# Editing a minibinder against a MoaD/ThiS family protein

The target, a MoaD/ThiS family protein from Planctomycetia: MAGPEVPDPATAGNEPRPPRVHVELFGVPRLRAGASRLAVEAADIGEALRALSRACPALLGSVLSSEGSLRPAYTLNINGQRFATDPSTPLRDGDSLIVLAVDVGG

The starting binder, 78 residues long: MEEEIIEKILKKLGVTEEEDPDAYEVVRAVLRIFIKSGGSSENIKKFLKQLEKKETEQSKRIVRLARVAMSILQELAQ

Here is the predicted structure of the unmutated complex.
Amino acid sequence: MAGPEVPDPATAGNEPRPPRVHVELFGVPRLRAGASRLAVEAADIGEALRALSRACPALLGSVLSSEGSLRPAYTLNINGQRFATDPSTPLRDGDSLIVLAVDVGG
Amino acid sequence: MEEEIIEKILKKLGVTEEEDPDAYEVVRAVLRIFIKSGGSSENIKKFLKQLEKKETEQSKRIVRLARVAMSILQELAQ
């Protein structure tokens, strides 16, 4: 009886790729950031907002809180499909995250 | 192409960045969302209702402009 060969359990050196999300900015966020669009790596809204705060510190204190959370004057739209603000909301590679003000004129 | 259509709609509505930068940018964002949704208006209608609840003259104006803008875009996309 020939013994079976055990497959090598070698771990592949693959790095899991975090989702690449496109943040789209309009109005005050666009002006403060100096960009209408930027890409960040994030698996959920919370990560996206933290990445946004690092890429665009000028948004802290206006669009984002000092901790990097979204201020209540703003909301997010995912892919034109739904509005969401819960930081645990999952994001996928290629998602568009559109930042909108919910409090204007004032 | 998408930016060109959005700019034509803003011009038709008489909304300029110089005269009303808040309205200009919010209407642009609404049209962008509408396009990315494939023309579905349900999520945008909920957003506009929330914005309208602010009950300022500016928010009412922006909501009215956004609704007209979406109607124009829908006609052009047909």

The site centres on target strands bearing the hydrophobic residues F26, F83, I98 and L100. Around them lie charged E24 and R30, a loop at N79 and G80, and the tail from V102 onward. The binder meets this surface mainly with helices 2 and 3.

All structures and binding outcomes here are computed, not measured. Each candidate edits the best binder so far, called the parent, and is compared with it.

## 1. What do R32S, N43D and F47L do together?

They are expected to hurt badly, so the parent stays. In the parent, binder R32 forms a salt bridge with target E24, binder N43 hydrogen-bonds to the target backbone at G80 and Q81, and binder F47 rests on target T75, F83, L100 and V102. The candidate cannot be placed reliably on the target, and no single edit can be blamed.

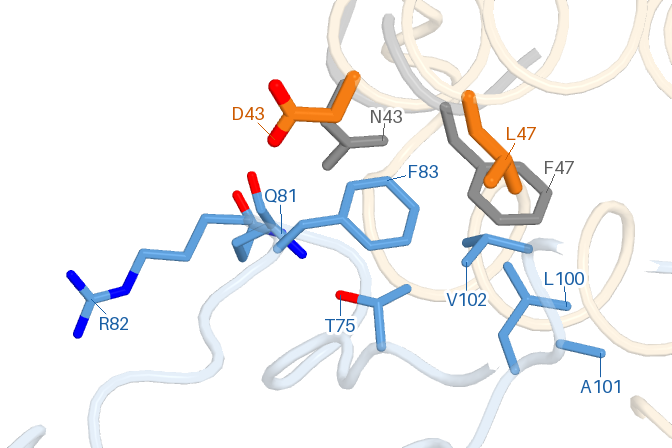
F47L and N43D near target Q81, F83 and L100, with old side chains gray, new ones orange and target residues blue. In every panel, a dashed line is a polar contact in that particular model; the discussion ignores those that don't recur across predictions.

## 2. How does I44M fare?

It is predicted to be harmless, with no gain, and is not kept. Isoleucine and methionine both only graze target F83, suggesting that this helix 3 position is peripheral.

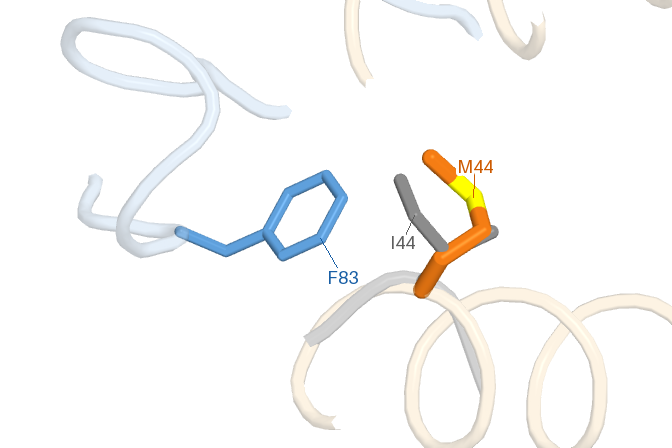
I44M beside target F83.

## 3. What is the effect of K36L?

The predicted effect is strongly positive, and this candidate becomes the parent. On binder helix 2, lysine lies against target N79 and hydrogen-bonds to S96. Leucine gives up that bond but packs against target N79, S96 and I98. A branched hydrocarbon probably suits the nonpolar I98 better than a charged chain does. Binder K54 also gains a salt bridge with target D103.

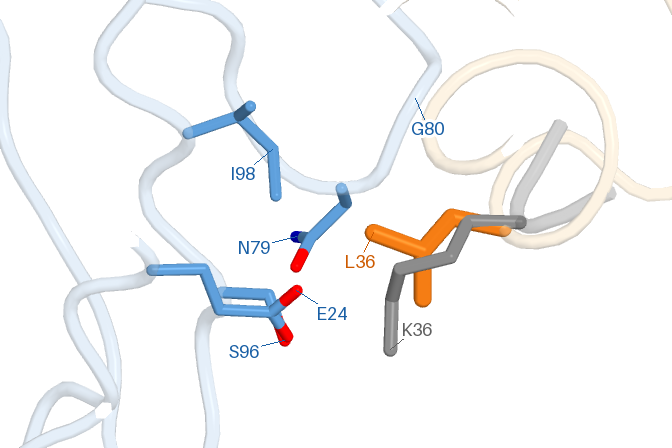
K36L with target N79, S96 and I98.

## 4. Does R28M change anything?

Its predicted effect is neutral, and the parent stands. Methionine keeps this helix 2 position against target F26 and removes a positive charge near target R30. However, binder E25 loses its bonds to target G27 and R30, which may offset any relief from repulsion.

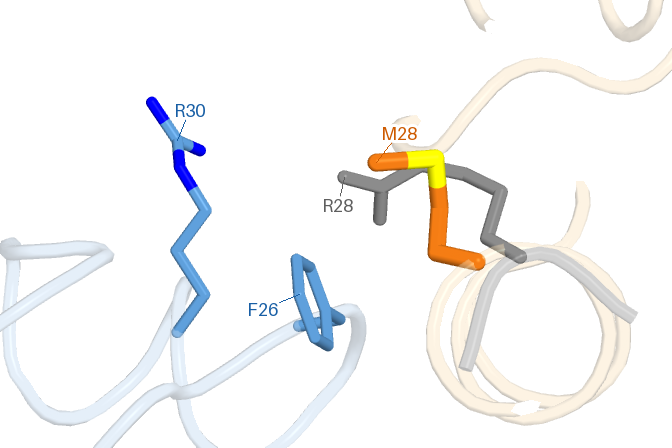
R28M with target F26 and R30.

## 5. What happens with S37K?

This edit is expected to hurt a great deal and is dropped. Serine, on binder helix 2, sits against target G80 and makes a backbone hydrogen bond with target Q81. Lysine keeps only the G80 contact, and binder E25 loses its bonds to target G27 and R30. A long side chain may fit poorly so close to the target's loop.

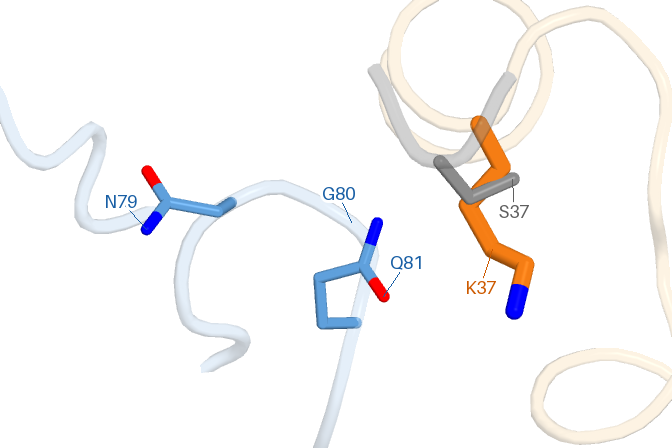
S37K with target N79, G80 and Q81.

## 6. What does N43G do?

It is predicted to be harmless but no better, so asparagine stays. Binder N43, on helix 3, hydrogen-bonds to target N77 and the backbone of G80 and Q81, and packs along Q81 to F83. Glycine merely brushes target F83. The asparagine's bonds apparently bring little net benefit, perhaps because water can satisfy the same groups.

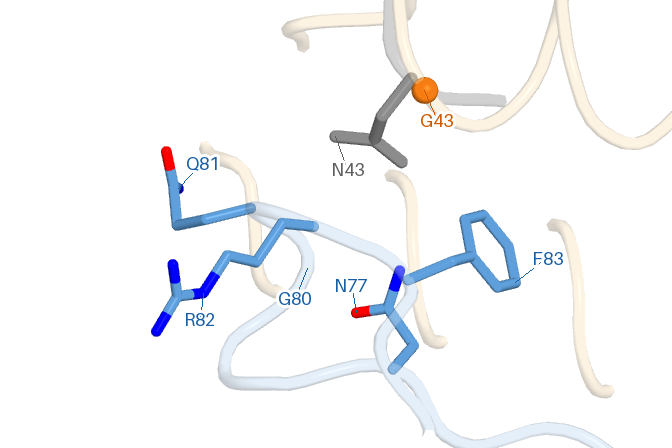
N43G with target N77, G80, Q81 and F83.

## 7. And N43K?

Here the predicted effect is negative, and the edit is discarded. Lysine touches only target Q81. Since glycine also gives up the hydrogen bonds, their loss is an unlikely explanation. The cost may instead come from placing a long, positive side chain near target R82.

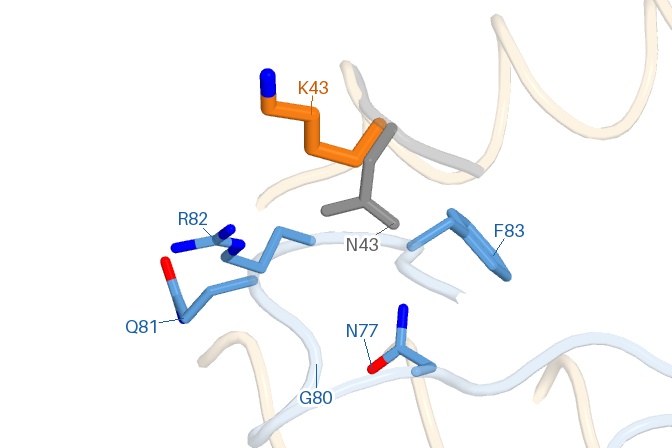
N43K with target Q81, R82 and F83.

## 8. How does L36S compare?

It is predicted to be very harmful, so leucine remains. Serine makes only glancing contact with target N79, G80, Q81 and I98, and binder I33 loses touch with target L100. Together with the lysine comparison, this suggests that binder position 36 needs nonpolar bulk.

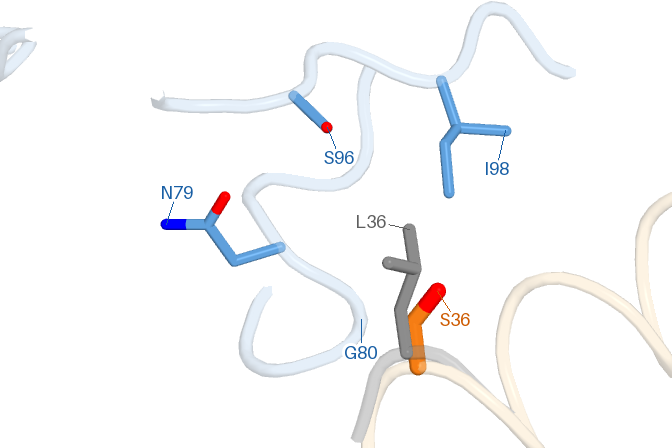
L36S with target N79, S96 and I98.

## 9. What comes of combining I9V, V27I and K54Q?

The combination is expected to help, and all three edits carry forward. Binder positions 9 and 27, on helices 1 and 2, have no lasting target contact before or after. On helix 3, Q54 trades lysine's salt bridge with target D103 for hydrogen bonds to the backbone of target V102 and V104, while binder L51 gains packing against V102. An amide suits exposed backbone, but the credit cannot be divided among the edits.

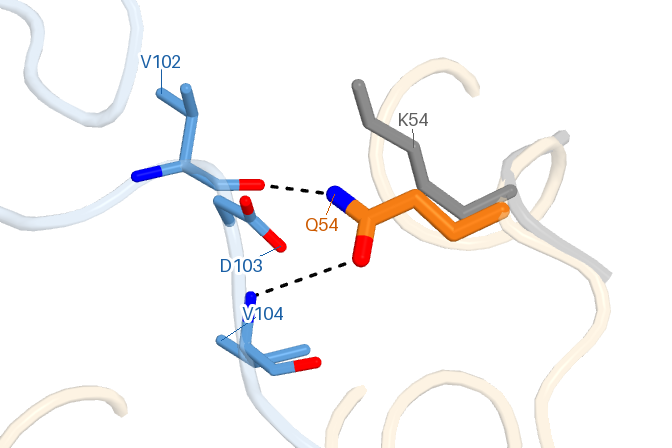
K54Q with target V102, D103 and V104.

## 10. What does P21F do?

P21F is predicted to be helpful, making this candidate the parent. Proline, on binder helix 2, has no consistent contact with the target. Phenylalanine reaches target G27 and L31. Its ring probably extends the buried surface, since glycine leaves room for a flat group and leucine offers a hydrophobic partner.

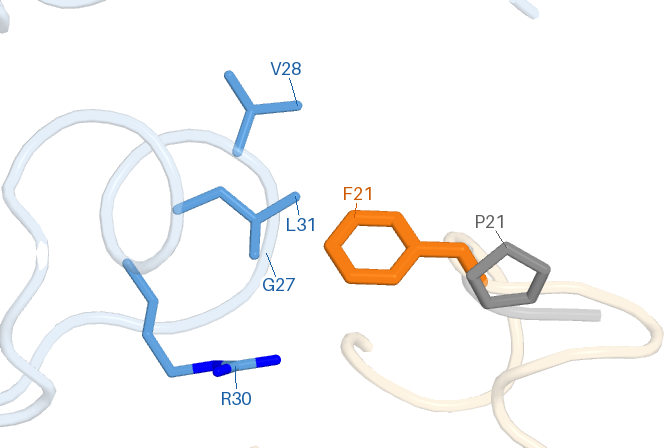
P21F with target G27 and L31.

## 11. Does N43H make a difference?

The predicted effect is neutral, and the edit is not adopted. Histidine keeps the hydrogen bond to the backbone of target G80 and the packing along Q81 to F83, but loses the bond to N77. Binder T56 also picks up contact with target G106. As with glycine, asparagine appears replaceable.

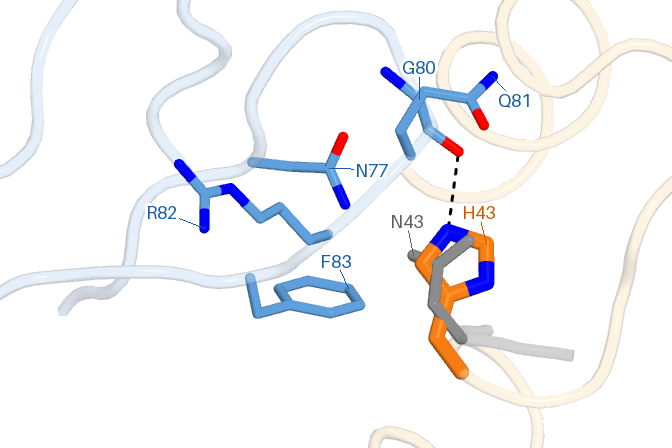
N43H with target N77, G80 and F83.

## 12. What follows from E25K?

It is expected to hurt, and the parent is retained. Binder E25, on helix 2, hydrogen-bonds to the backbone of target G27 and forms a salt bridge with target R30. Lysine still touches G27 but makes neither bond, and binder F47 loses contact with target V102. Reversing the charge near R30 plausibly contributes.

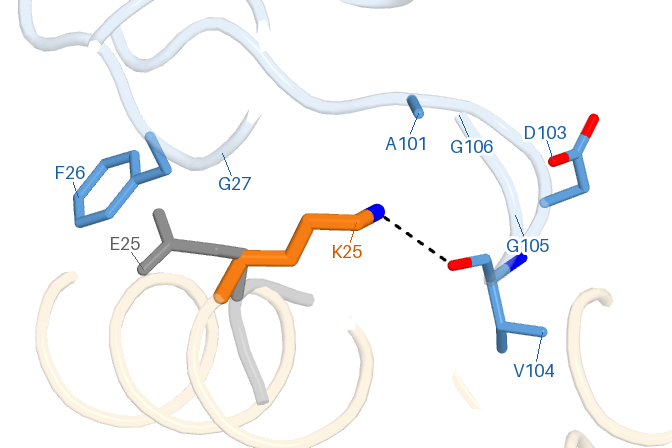
E25K with target F26, G27 and D103.

## 13. How does F47T fare?

Its predicted effect is strongly negative, so it is set aside. From binder helix 3, phenylalanine spans target T75, F83, L100 and V102, whereas threonine reaches only F83. Binder N43 also shifts a hydrogen bond from target N77 to the Q81 backbone. The short side chain probably leaves this largely hydrophobic patch underfilled.

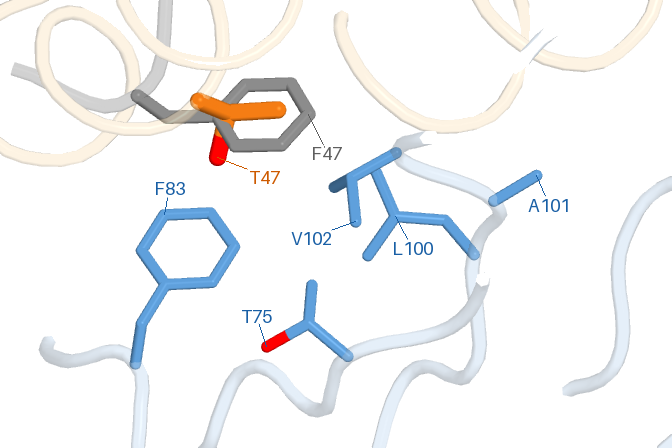
F47T with target T75, F83, L100 and V102.

## 14. What about F47R?

It is predicted to be harmless, though no improvement, and phenylalanine stays. Arginine lies along target F83 and L100 and hydrogen-bonds to the backbone of A101 and V102. Contacts elsewhere rearrange, with binder A29 and I33 both leaving target L100. Set against threonine, this suggests that reach matters more here than an aromatic ring.

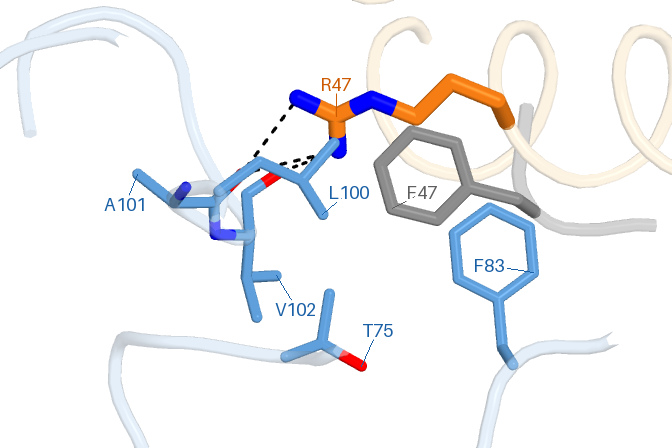
F47R with target F83, L100, A101 and V102.

## 15. Does V26S matter?

It is expected neither to help nor to hurt, and is not carried forward. Valine, on binder helix 2, skims target A101 and V104, while serine skims only V104. Such light contact probably contributes little either way.

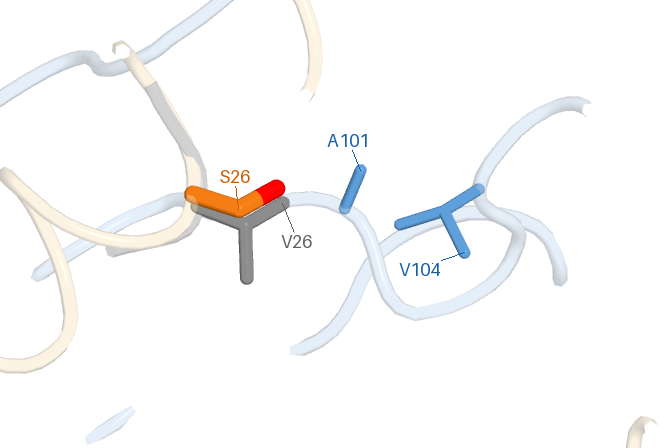
V26S with target A101 and V104.

## 16. What do R28Q, R32Y and T56H do together?

The set is predicted to be very harmful and is dropped. Binder Q28 still touches target F26. Binder Y32 replaces the salt bridge to target E24 with a hydrogen bond and packs against F26 and I98. In a binder loop, H56 loses threonine's faint contact with target G105. The binder shifts on the target, losing the bonds from its E25 to target G27 and R30 and from its N43 to target N77. The responsible edit cannot be singled out.

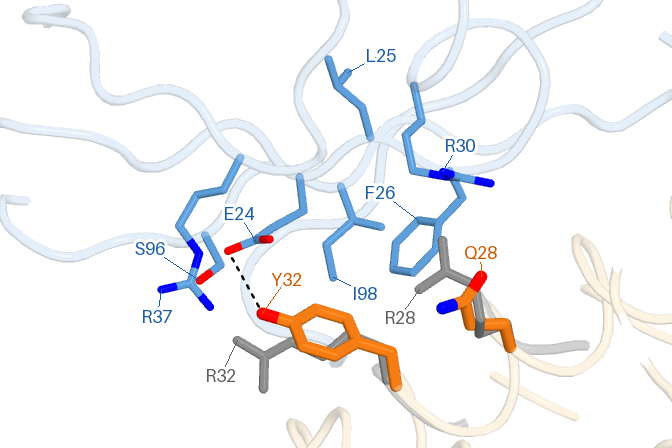
R32Y and R28Q with target E24, F26, R30 and I98.

## 17. What is the effect of E25D?

The predicted effect is strongly negative, and glutamate stays. Aspartate preserves the hydrogen bond to target G27 and the salt bridge with R30, and adds contact with F26. Only the packing of binder N43 against target Q81 disappears. These contacts do not explain so large a drop.

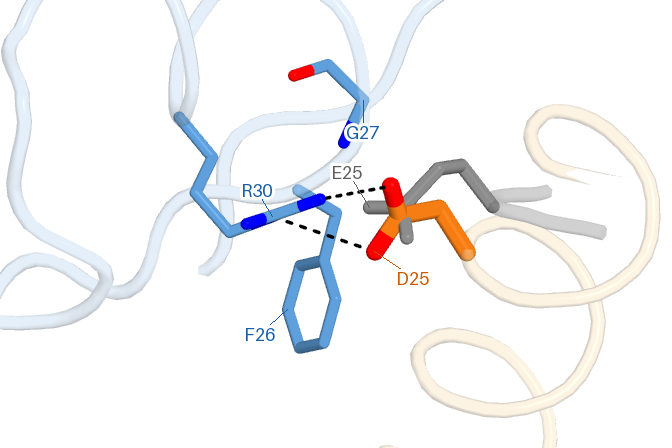
E25D with target F26, G27 and R30.

## What this target wants

The best design is candidate 10, carrying I9V, P21F, V27I, K36L and K54Q. It is predicted to bind far better than the starting binder, with a confidently modelled interface.

Its sequence: MEEEIIEKVLKKLGVTEEEDFDAYEVIRAVLRIFILSGGSSENIKKFLKQLEKQETEQSKRIVRLARVAMSILQELAQ

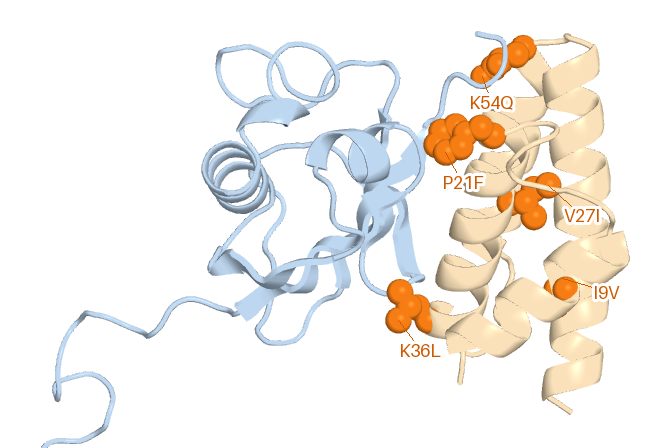
The final complex, with the target pale blue, the binder pale orange and side chains that differ from the start shown as orange spheres.

The predictions favor nonpolar bulk at binder position 36, against target I98, and a large hydrophobic group at 21, against target G27 and L31. Position 47 needs reach across target F83 and L100, which phenylalanine or arginine supplies. Binder A29 and I33 complete the modelled hydrophobic centre, although neither is edited here.

Around that centre, the predictions favor glutamate at binder position 25, facing target R30, and a small serine at 37, beside target G80. Binder R32 pairs with target E24 and Q54 with the target's tail backbone, but both are tested only alongside other edits. Binder positions 26, 28 and 44 accept the replacements tried, and 43 accepts glycine or histidine.

The predictions argue against lysine at binder positions 25, 37 and 43, and against shortening the side chain to aspartate at 25, serine at 36 or threonine at 47.